# Shaping an antibody against the cpsA carrier domain

Our target is the carrier domain of cpsA, a non-canonical nonribosomal peptide synthetase from Aspergillus campestris: QDASTTISRLRKIWHSVLPGCSRHIEDGDTFHALGGTSLQAAMLLIRMKREFSVELTAVMVYEQFTLAQMARYVDEGG

Our starting binder is an antibody Fv: VH: EVTLKESGPALVKPTQTLTLTCTFSGFDESEGLPAAGWIRQPPGKALEWLANILILSIQYYNPSLKNRLTISKDTSKNQVVLTMTNMDPVDTATYYCARVYNRTFAVWGQGTMVTVSS VL: DIQMTQSPSSLSASVGDRVTITCLASEDINKNLAWYQQKPGKAPKLLIYAASSLASGVPSRFSGSGSGTDYTLTISSLQPEDFATYYCQQYRRLPLTFGGGTKVEIK

Computed backbone of the complex, before any changes:
């Protein structure tokens, strides 16, 4: 059983809100480039607040962060 | 491993602007500068949080300082910079930079004394 | 803002004593509490985060406990190098706030 890291947990969450994404989500992917919609970004924001207690905007989720950057933002206490 | 050093001590007159730099060493430059914060401590008094800067230069400020603060990163110099306007003698303190992890301060610089007097 | 009240403001103890320092938050901080040690003329050093987790390299004689608004730092057997001022810090909400400090003096 792998020890979960923030990025591993976050990758699973991204996959769960992007059911149409069939490929592995890479550290450098952005939500927008994976075809994420604004609704799916809102769903991700809700999951992020619940799972990690971080405050995010839809713009941060949709356009600004790669997966790895989002994980780092969580670890920094954003 | 990761170390931080504030710019040297400063003597500032009231109303002047203070600029402090914090130089990072020992971090993985391919990941960019670590998250950083500034904390001050007046002589003989408690610590006061000033500002944090996170990934993508996302900034958080102590609201009690009424927009006197600006925190930024200068990645070309491996520095985090704090600017504080309209200095007053009550701002006399030791100023520390620190590496931020989950809103705590895991690694601190040695601190720099800032004296504000006429 | 969340105010942090430390007690006592100072104490004097002998080597080997058990020392307890308390920190009260003005509202529930859900274990988002850190403890720092600061020796005279030096920067603070992180001792404990998440109320009870020891930071790397911190001796096991230091422990933290508490929940809600009430938190405690304990030094189980005071050593000469533990002469310092101790600060708590909440990180539940911005602004981040520190307690007033507890100065521990060694006889």
């Amino acid at each position: 059983q792998d020890a979960s890291t923030t990025i591993s947990r976050l990758r699973k969450i991204w996959h769960s809100v992007l059911p149409g994404c069939s490929r592995h989500i890479e550290d450098g992917d952005t939500f927008h480039a994976l075809g994420g919609t604004s609704l799916q970004a809102a769903m991700l924001l809700i999951r992020m607040k619940r799972e990690f207690s971080v405050e995010l905007t839809a713009v941060m989720v949709y356009e600004q962060f790669t997966l790895a950057q989002m994980a780092r933002y969580v670890d920094e206490g954003g | 491993e990761v170390t931080l050093k504030e710019s040297g001590p400063a003597l500032v007159k009231p109303t002047q602007t203070l600029t402090l730099t914090c130089t990072f060493s020992g971090f993985d430059e391919s990941e960019g500068l670590p998250a950083a914060g500034w904390i001050r401590q007046p002589p003989g008094k408690a610590l006061e949080w000033l500002a944090n800067i996170l990934i993508l230069s996302i900034q958080y400020y102590n609201p009690s300082l009424k927009n006197r603060l600006t925190i930024s990163k200068d990645t070309s110099k491996n520095q985090v910079v704090l600017t504080m306007t309209n200095m007053d003698p009550v701002d006399t303190a030791t100023y520390y930079c620190a590496r931020v992890y989950n809103r705590t301060f895991a690694v601190w610089g040695q601190g720099t004394m800032v004296t504000v007097s006429s | 803002d969340i105010q942090m009240t430390q007690s006592p403001s100072s104490l004097s103890a002998s080597v080997g004593d058990r020392v307890t320092i308390t920190c009260l938050a003005s509202e529930d901080i859900n274990k988002n509490l850190a403890w720092y040690q600061q020796k005279p003329g030096k920067a603070p050093k992180l001792l404990i985060y998440a109320a009870s987790s020891l930071a790397s390299g911190v001796p096991s004689r230091f422990s933290g406990s508490g929940s809600g608004t009430d938190y405690t730092l304990t030094i189980s057997s005071l050593q000469p190098e533990d002469f310092a001022t101790y600060y708590c810090q909440q990180y539940r909400r911005l602004p981040l706030t520190f307690g007033g400090g507890t100065k521990v003096e060694i006889k």

The site is largely helical. Met60, Phe65 and Tyr73 offer hydrophobic surface, beside the charged Arg72, Asp75 and Glu76. Target residues carry no prefix, while H: and L: mark the antibody's heavy and light chains, each numbered sequentially. Nothing here is measured: both structures and outcomes are computed predictions. We compare each mutant with the best design so far, the incumbent.

## 1. H:Gly32 and H:Ala35

Consider alanine in place of H:Gly32, with serine in place of H:Ala35. Predicted affinity falls sharply. In the incumbent, these CDR-H1 residues graze Arg72 and rest against Glu76, respectively; the mutant cannot be placed reliably. Space may be tight, but we cannot blame either change alone.

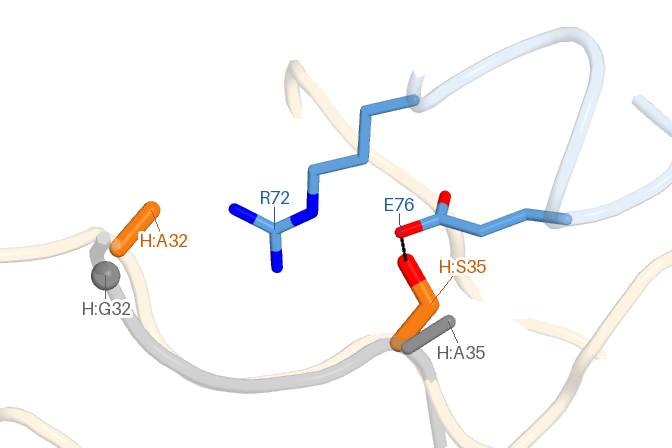
Alanine in place of H:Gly32 and serine in place of H:Ala35, with old side chains gray, new ones orange, and target Arg72 and Glu76 blue. Each close-up shows one of several predicted models, with close polar atoms joined by dashes; only those that persist from model to model count as bonds in the text.

## 2. H:Ile55

In our computational screen, valine in place of H:Ile55 is predicted to leave binding about the same. This CDR-H2 isoleucine nestles among Gln69, Arg72, Tyr73 and Glu76, its backbone hydrogen-bonding to Glu76. Valine, one carbon smaller, does likewise. We keep isoleucine.

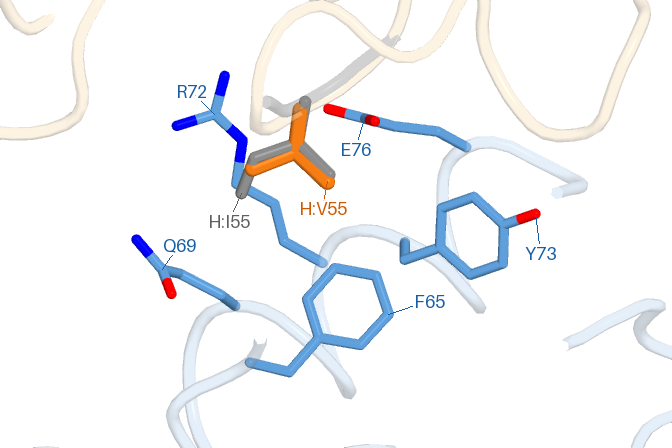
Valine in place of H:Ile55, with Phe65, Gln69, Arg72, Tyr73 and Glu76.

## 3. H:Ile55

Put simply, leucine in place of H:Ile55 makes the modelled binder stick less tightly. Isoleucine's fit against the helix gives way to an uncertain pose. The two residues are isomers, so the position of the branch probably matters.

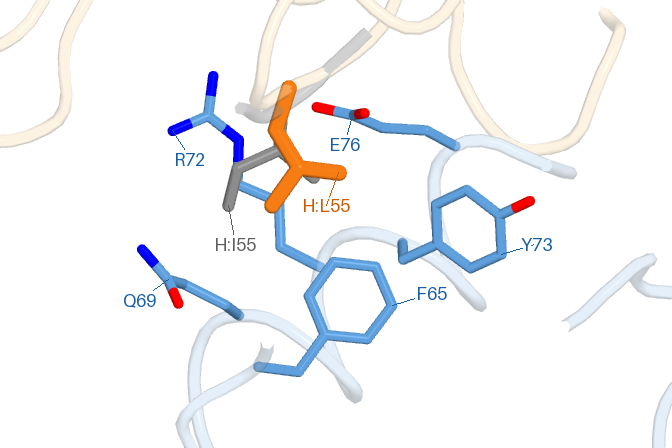
Leucine in place of H:Ile55, with Phe65, Gln69, Arg72, Tyr73 and Glu76.

## 4. H:Arg103

Now consider serine in place of H:Arg103. Computed affinity drops far below the incumbent's. From CDR-H3, arginine makes a backbone-to-backbone hydrogen bond with Glu76, and lies against Gly77 while bonding to its backbone. Serine yields no dependable pose, perhaps because it lacks the reach.

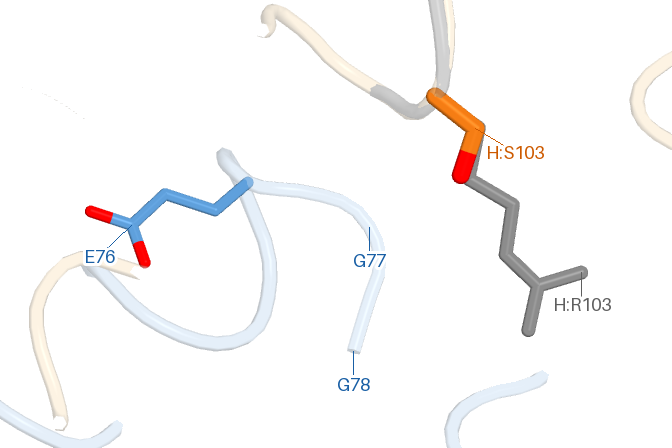
Serine in place of H:Arg103, laid onto the incumbent's pose, with Glu76, Gly77 and Gly78.

## 5. H:Ile55

Our screen predicts that tryptophan in place of H:Ile55 greatly weakens binding. No convincing complex emerges. The double ring is probably too bulky for the space isoleucine fills beside Arg72 and Tyr73.

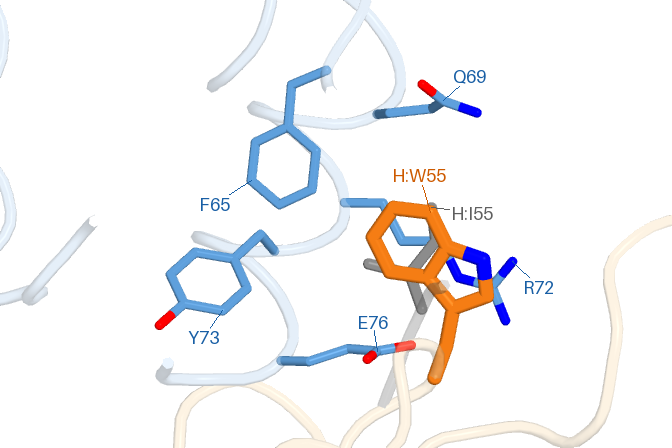
Tryptophan in place of H:Ile55, with Phe65, Gln69, Arg72, Tyr73 and Glu76.

## 6. H:Asn102

In plain terms, threonine in place of H:Asn102 loosens the predicted grip. This CDR-H3 position keeps its hydrogen bonds, backbone to backbone, with Asp75 and Glu76, and threonine even adds packing against Asp75. The contacts don't explain the loss, and they remind us that more contact need not help.

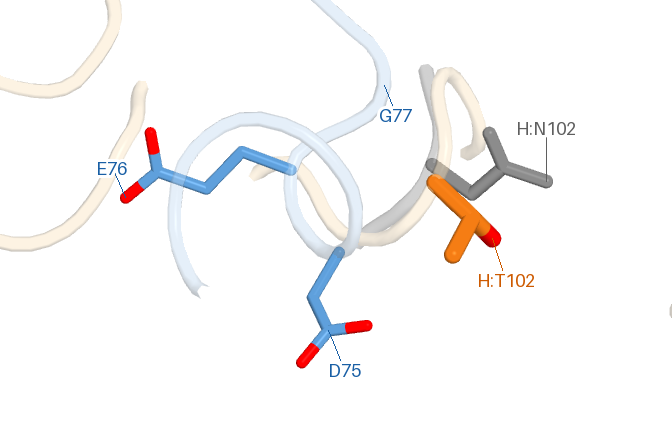
Threonine in place of H:Asn102, with Asp75, Glu76 and Gly77.

## 7. L:Asn30 and L:Leu94

Consider aspartate in place of L:Asn30, with tyrosine in place of L:Leu94. Relative to the incumbent, predicted affinity rises. Neither original residue touches the target steadily, nor does the new aspartate in CDR-L1. In CDR-L3, however, tyrosine hydrogen-bonds to the backbone of Gly77, and elsewhere H:Tyr60 settles against Gly78. A hydroxyl reaching exposed backbone is a plausible explanation, though the changes are not tested separately. We carry both forward.

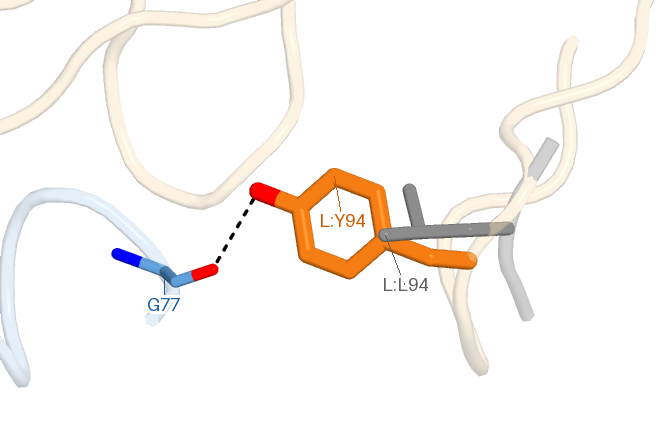
Tyrosine in place of L:Leu94, with Gly77.

## 8. H:Asn102

In our screen, aspartate in place of H:Asn102 is predicted to weaken binding. The backbone bonds to Asp75 and Glu76 survive. Negative charge beside two acids may be unwelcome, but neutral threonine also loses, so something particular to asparagine's shape or amide may matter.

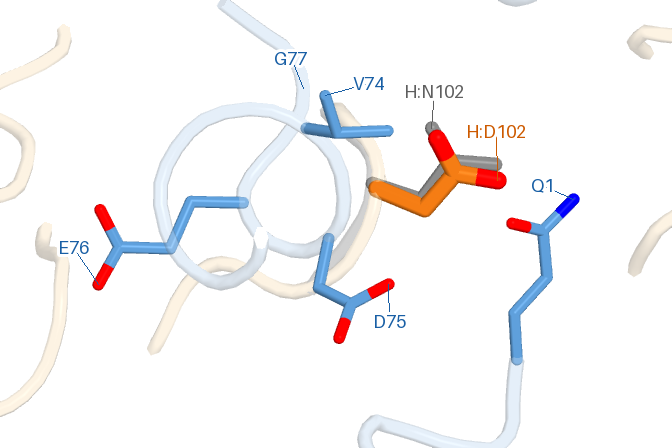
Aspartate in place of H:Asn102, with Gln1, Val74, Asp75, Glu76 and Gly77.

## 9. H:Ile55

Simply put, with histidine in place of H:Ile55, the binder is expected to hold far less tightly. Where isoleucine sits snugly on the helix, histidine leaves the pose unresolved. A flat, polar ring seems a poor substitute for a compact hydrocarbon.

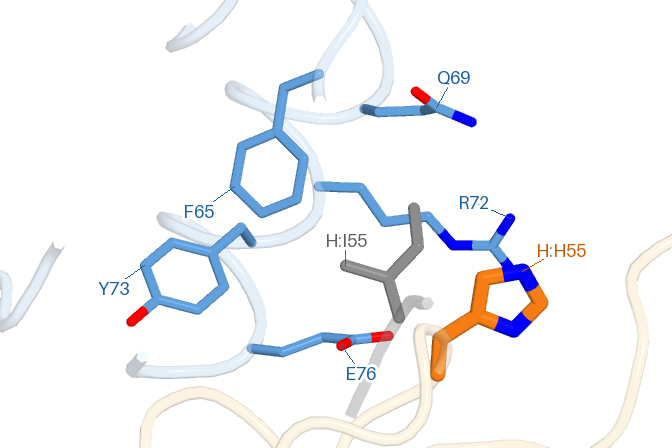
Histidine in place of H:Ile55, with Phe65, Gln69, Arg72, Tyr73 and Glu76.

## 10. H:Ile58 and H:Tyr101

Take leucine in place of H:Ile58, together with histidine in place of H:Tyr101. Modelled affinity is lowered. In CDR-H2, leucine still meets Met60, Phe65 and Tyr73. In CDR-H3, tyrosine leans on Asp75, whereas histidine only brushes Asp75 and Glu76. Either an altered hydrophobic fit or that lighter touch could be responsible.

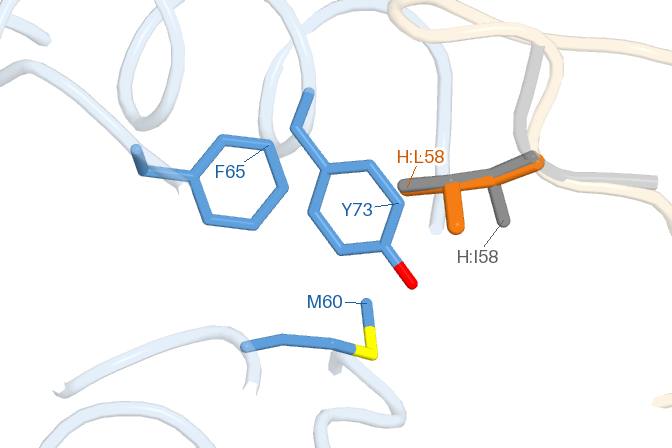
Leucine in place of H:Ile58, with Met60, Phe65 and Tyr73.

## 11. H:Ile55

For threonine in place of H:Ile55, our screen predicts much weaker binding. The antibody no longer has a well-defined seat on the helix. Threonine is nearly the shape of the tolerated valine, with a hydroxyl replacing a methyl. We can infer that this spot needs both branching at the beta carbon and a nonpolar surface.

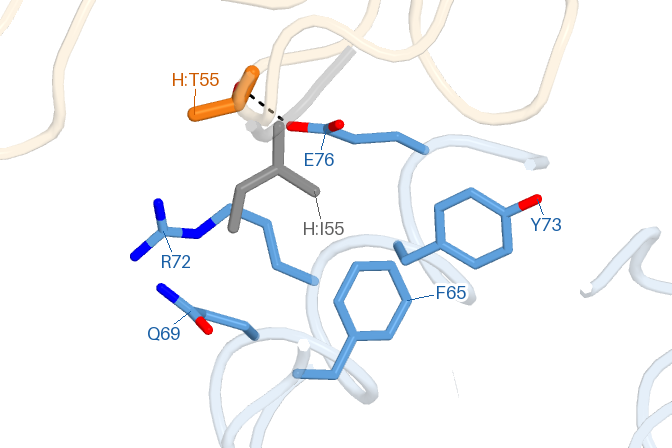
Threonine in place of H:Ile55, with Phe65, Gln69, Arg72, Tyr73 and Glu76.

## 12. L:Tyr91

Put simply, histidine in place of L:Tyr91 makes the modelled binder stick more tightly. Neither residue at this CDR-L3 position makes lasting contact with the target, so the contacts offer no explanation. An indirect effect on neighbouring loops is possible. This mutant becomes the incumbent.

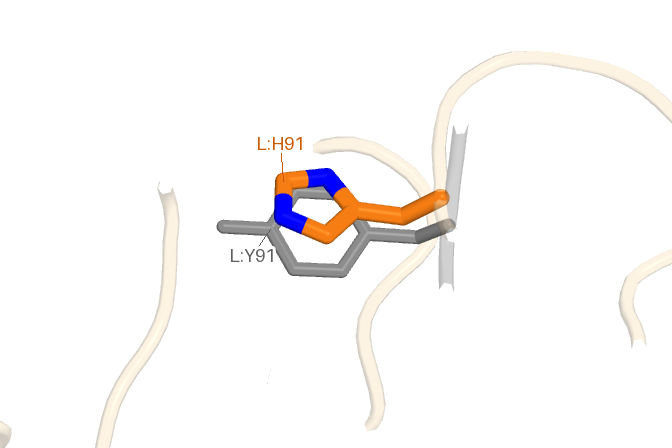
Histidine in place of L:Tyr91, with no target residue close enough to draw.

## 13. H:Tyr60

Consider lysine in place of H:Tyr60. Predicted affinity climbs far above the incumbent's. At this CDR-H2 position, both residues hydrogen-bond to Tyr73 and lie against Gly78, but lysine adds a salt bridge to Glu55. Meanwhile H:Leu56 loses its packing with Gln64, and H:Ile58 with Met60. Pairing a flexible, positive side chain with that loop acid apparently outweighs those losses. We keep the lysine.

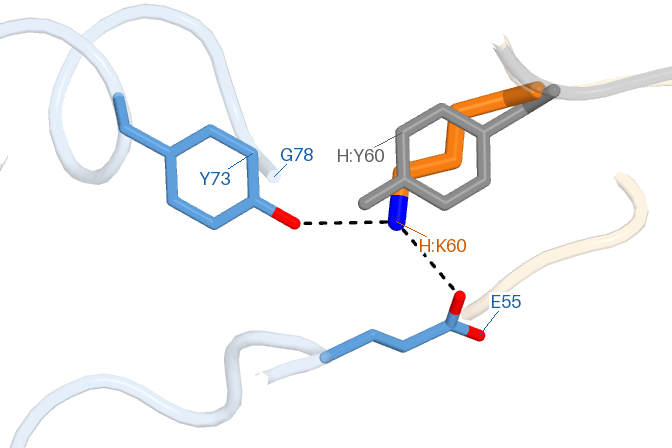
Lysine in place of H:Tyr60, with Glu55, Tyr73 and Gly78.

## 14. H:Tyr101

In our screen, glutamate in place of H:Tyr101 is predicted to leave binding essentially unchanged. Tyrosine's packing against Asp75 dwindles to a glancing contact with Asp75 and Glu76, which suggests that the packing contributes little. The incumbent stays.

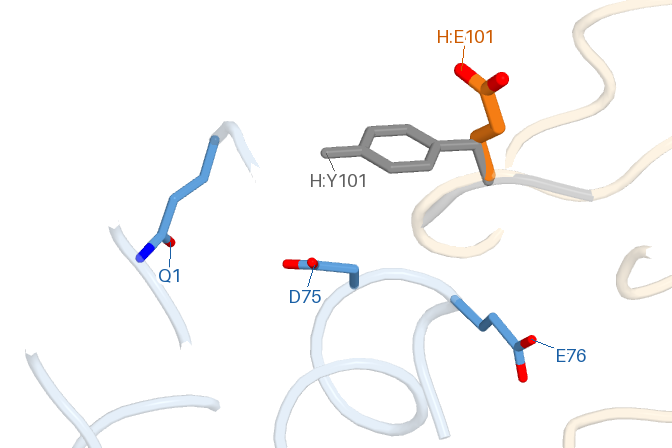
Glutamate in place of H:Tyr101, with Gln1, Asp75 and Glu76.

## 15. H:Tyr101 and H:Ala106

With arginine in place of H:Tyr101 and proline in place of H:Ala106, the binder is expected to stick much as before. Arginine only skims Asp75 and Glu76, and farther along CDR-H3 neither alanine nor proline engages the target steadily. Either charge seems tolerated at H:101, although proline could mask an effect. We keep neither change.

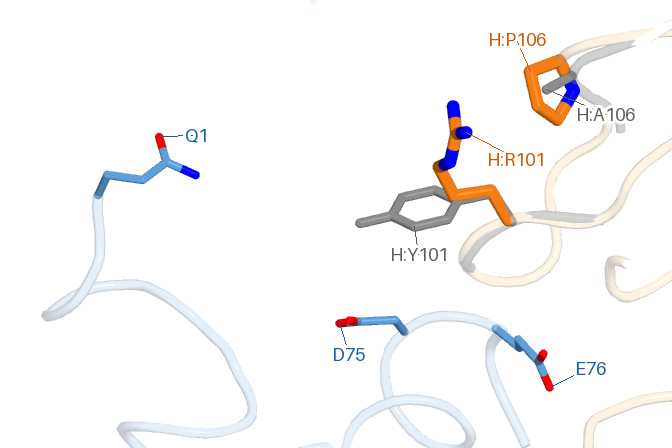
Arginine in place of H:Tyr101 and proline in place of H:Ala106, with Gln1, Asp75 and Glu76.

## 16. H:Glu31

Consider glutamine in place of H:Glu31. Computed affinity is neither appreciably raised nor lowered. This CDR-H1 residue hydrogen-bonds to Arg72 through its backbone, before and after, which may be why its charge is dispensable. Glutamate stays.

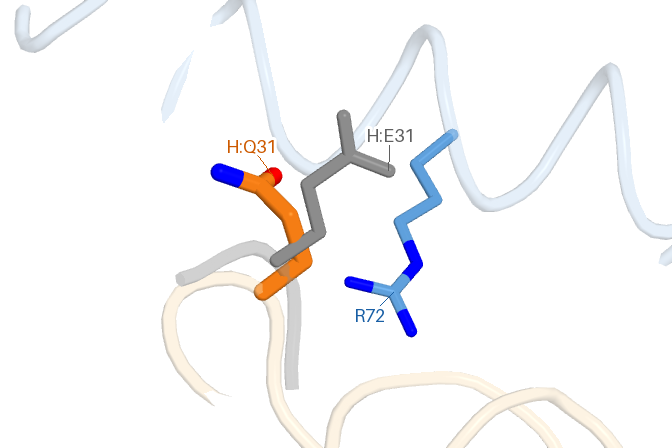
Glutamine in place of H:Glu31, with Arg72.

## What this target wants

The best design overall carries L:Asp30, L:His91, L:Tyr94 and H:Lys60, and is predicted to bind far better than the start: VH: EVTLKESGPALVKPTQTLTLTCTFSGFDESEGLPAAGWIRQPPGKALEWLANILILSIQKYNPSLKNRLTISKDTSKNQVVLTMTNMDPVDTATYYCARVYNRTFAVWGQGTMVTVSS VL: DIQMTQSPSSLSASVGDRVTITCLASEDIDKNLAWYQQKPGKAPKLLIYAASSLASGVPSRFSGSGSGTDYTLTISSLQPEDFATYYCQQHRRYPLTFGGGTKVEIK

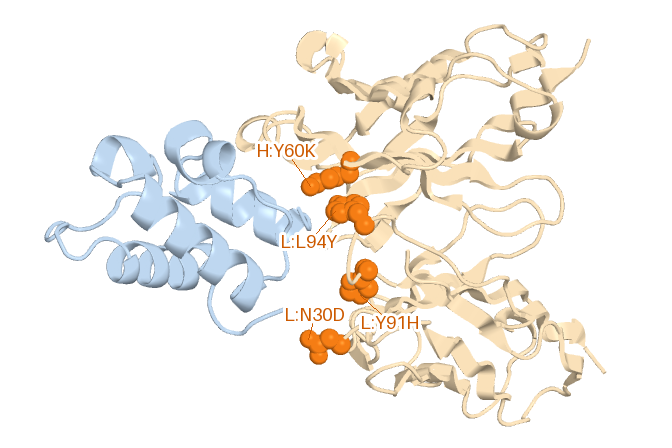
The whole final complex, with the target pale blue, the binder pale orange and side chains that differ from the start as orange spheres.

The predictions favor a hydrophobic CDR-H2, with H:Leu54, H:Ile55, H:Leu56 and H:Ile58 covering the surface around Phe65 and Tyr73. At H:55 they call for a compact, nonpolar, beta-branched side chain, isoleucine or valine. Beside that patch, they favor lysine at H:60, pairing with Glu55.

Backbone hydrogen bonds supply much of the rest: H:Glu31 and H:Leu33 hold Arg72, while CDR-H3 holds Asp75 and Glu76. There the predictions prefer asparagine at H:102 and a long arginine at H:103, which in the final model reaches the backbone of Ser53, Gly77 and Gly78. In the light chain, L:Arg92 bonds to Ser53 and L:Tyr94 to Gly77. That tyrosine is favored as a pair with L:Asp30, and L:His91 is favored without any steady contact.

H:31 and H:101 appear to leave room for variation. What the predictions advise against is leucine, rings or polarity at H:55, threonine or aspartate at H:102, and serine at H:103. They also disfavor enlarging H:Gly32 and H:Ala35 together, and combining leucine at H:58 with histidine at H:101.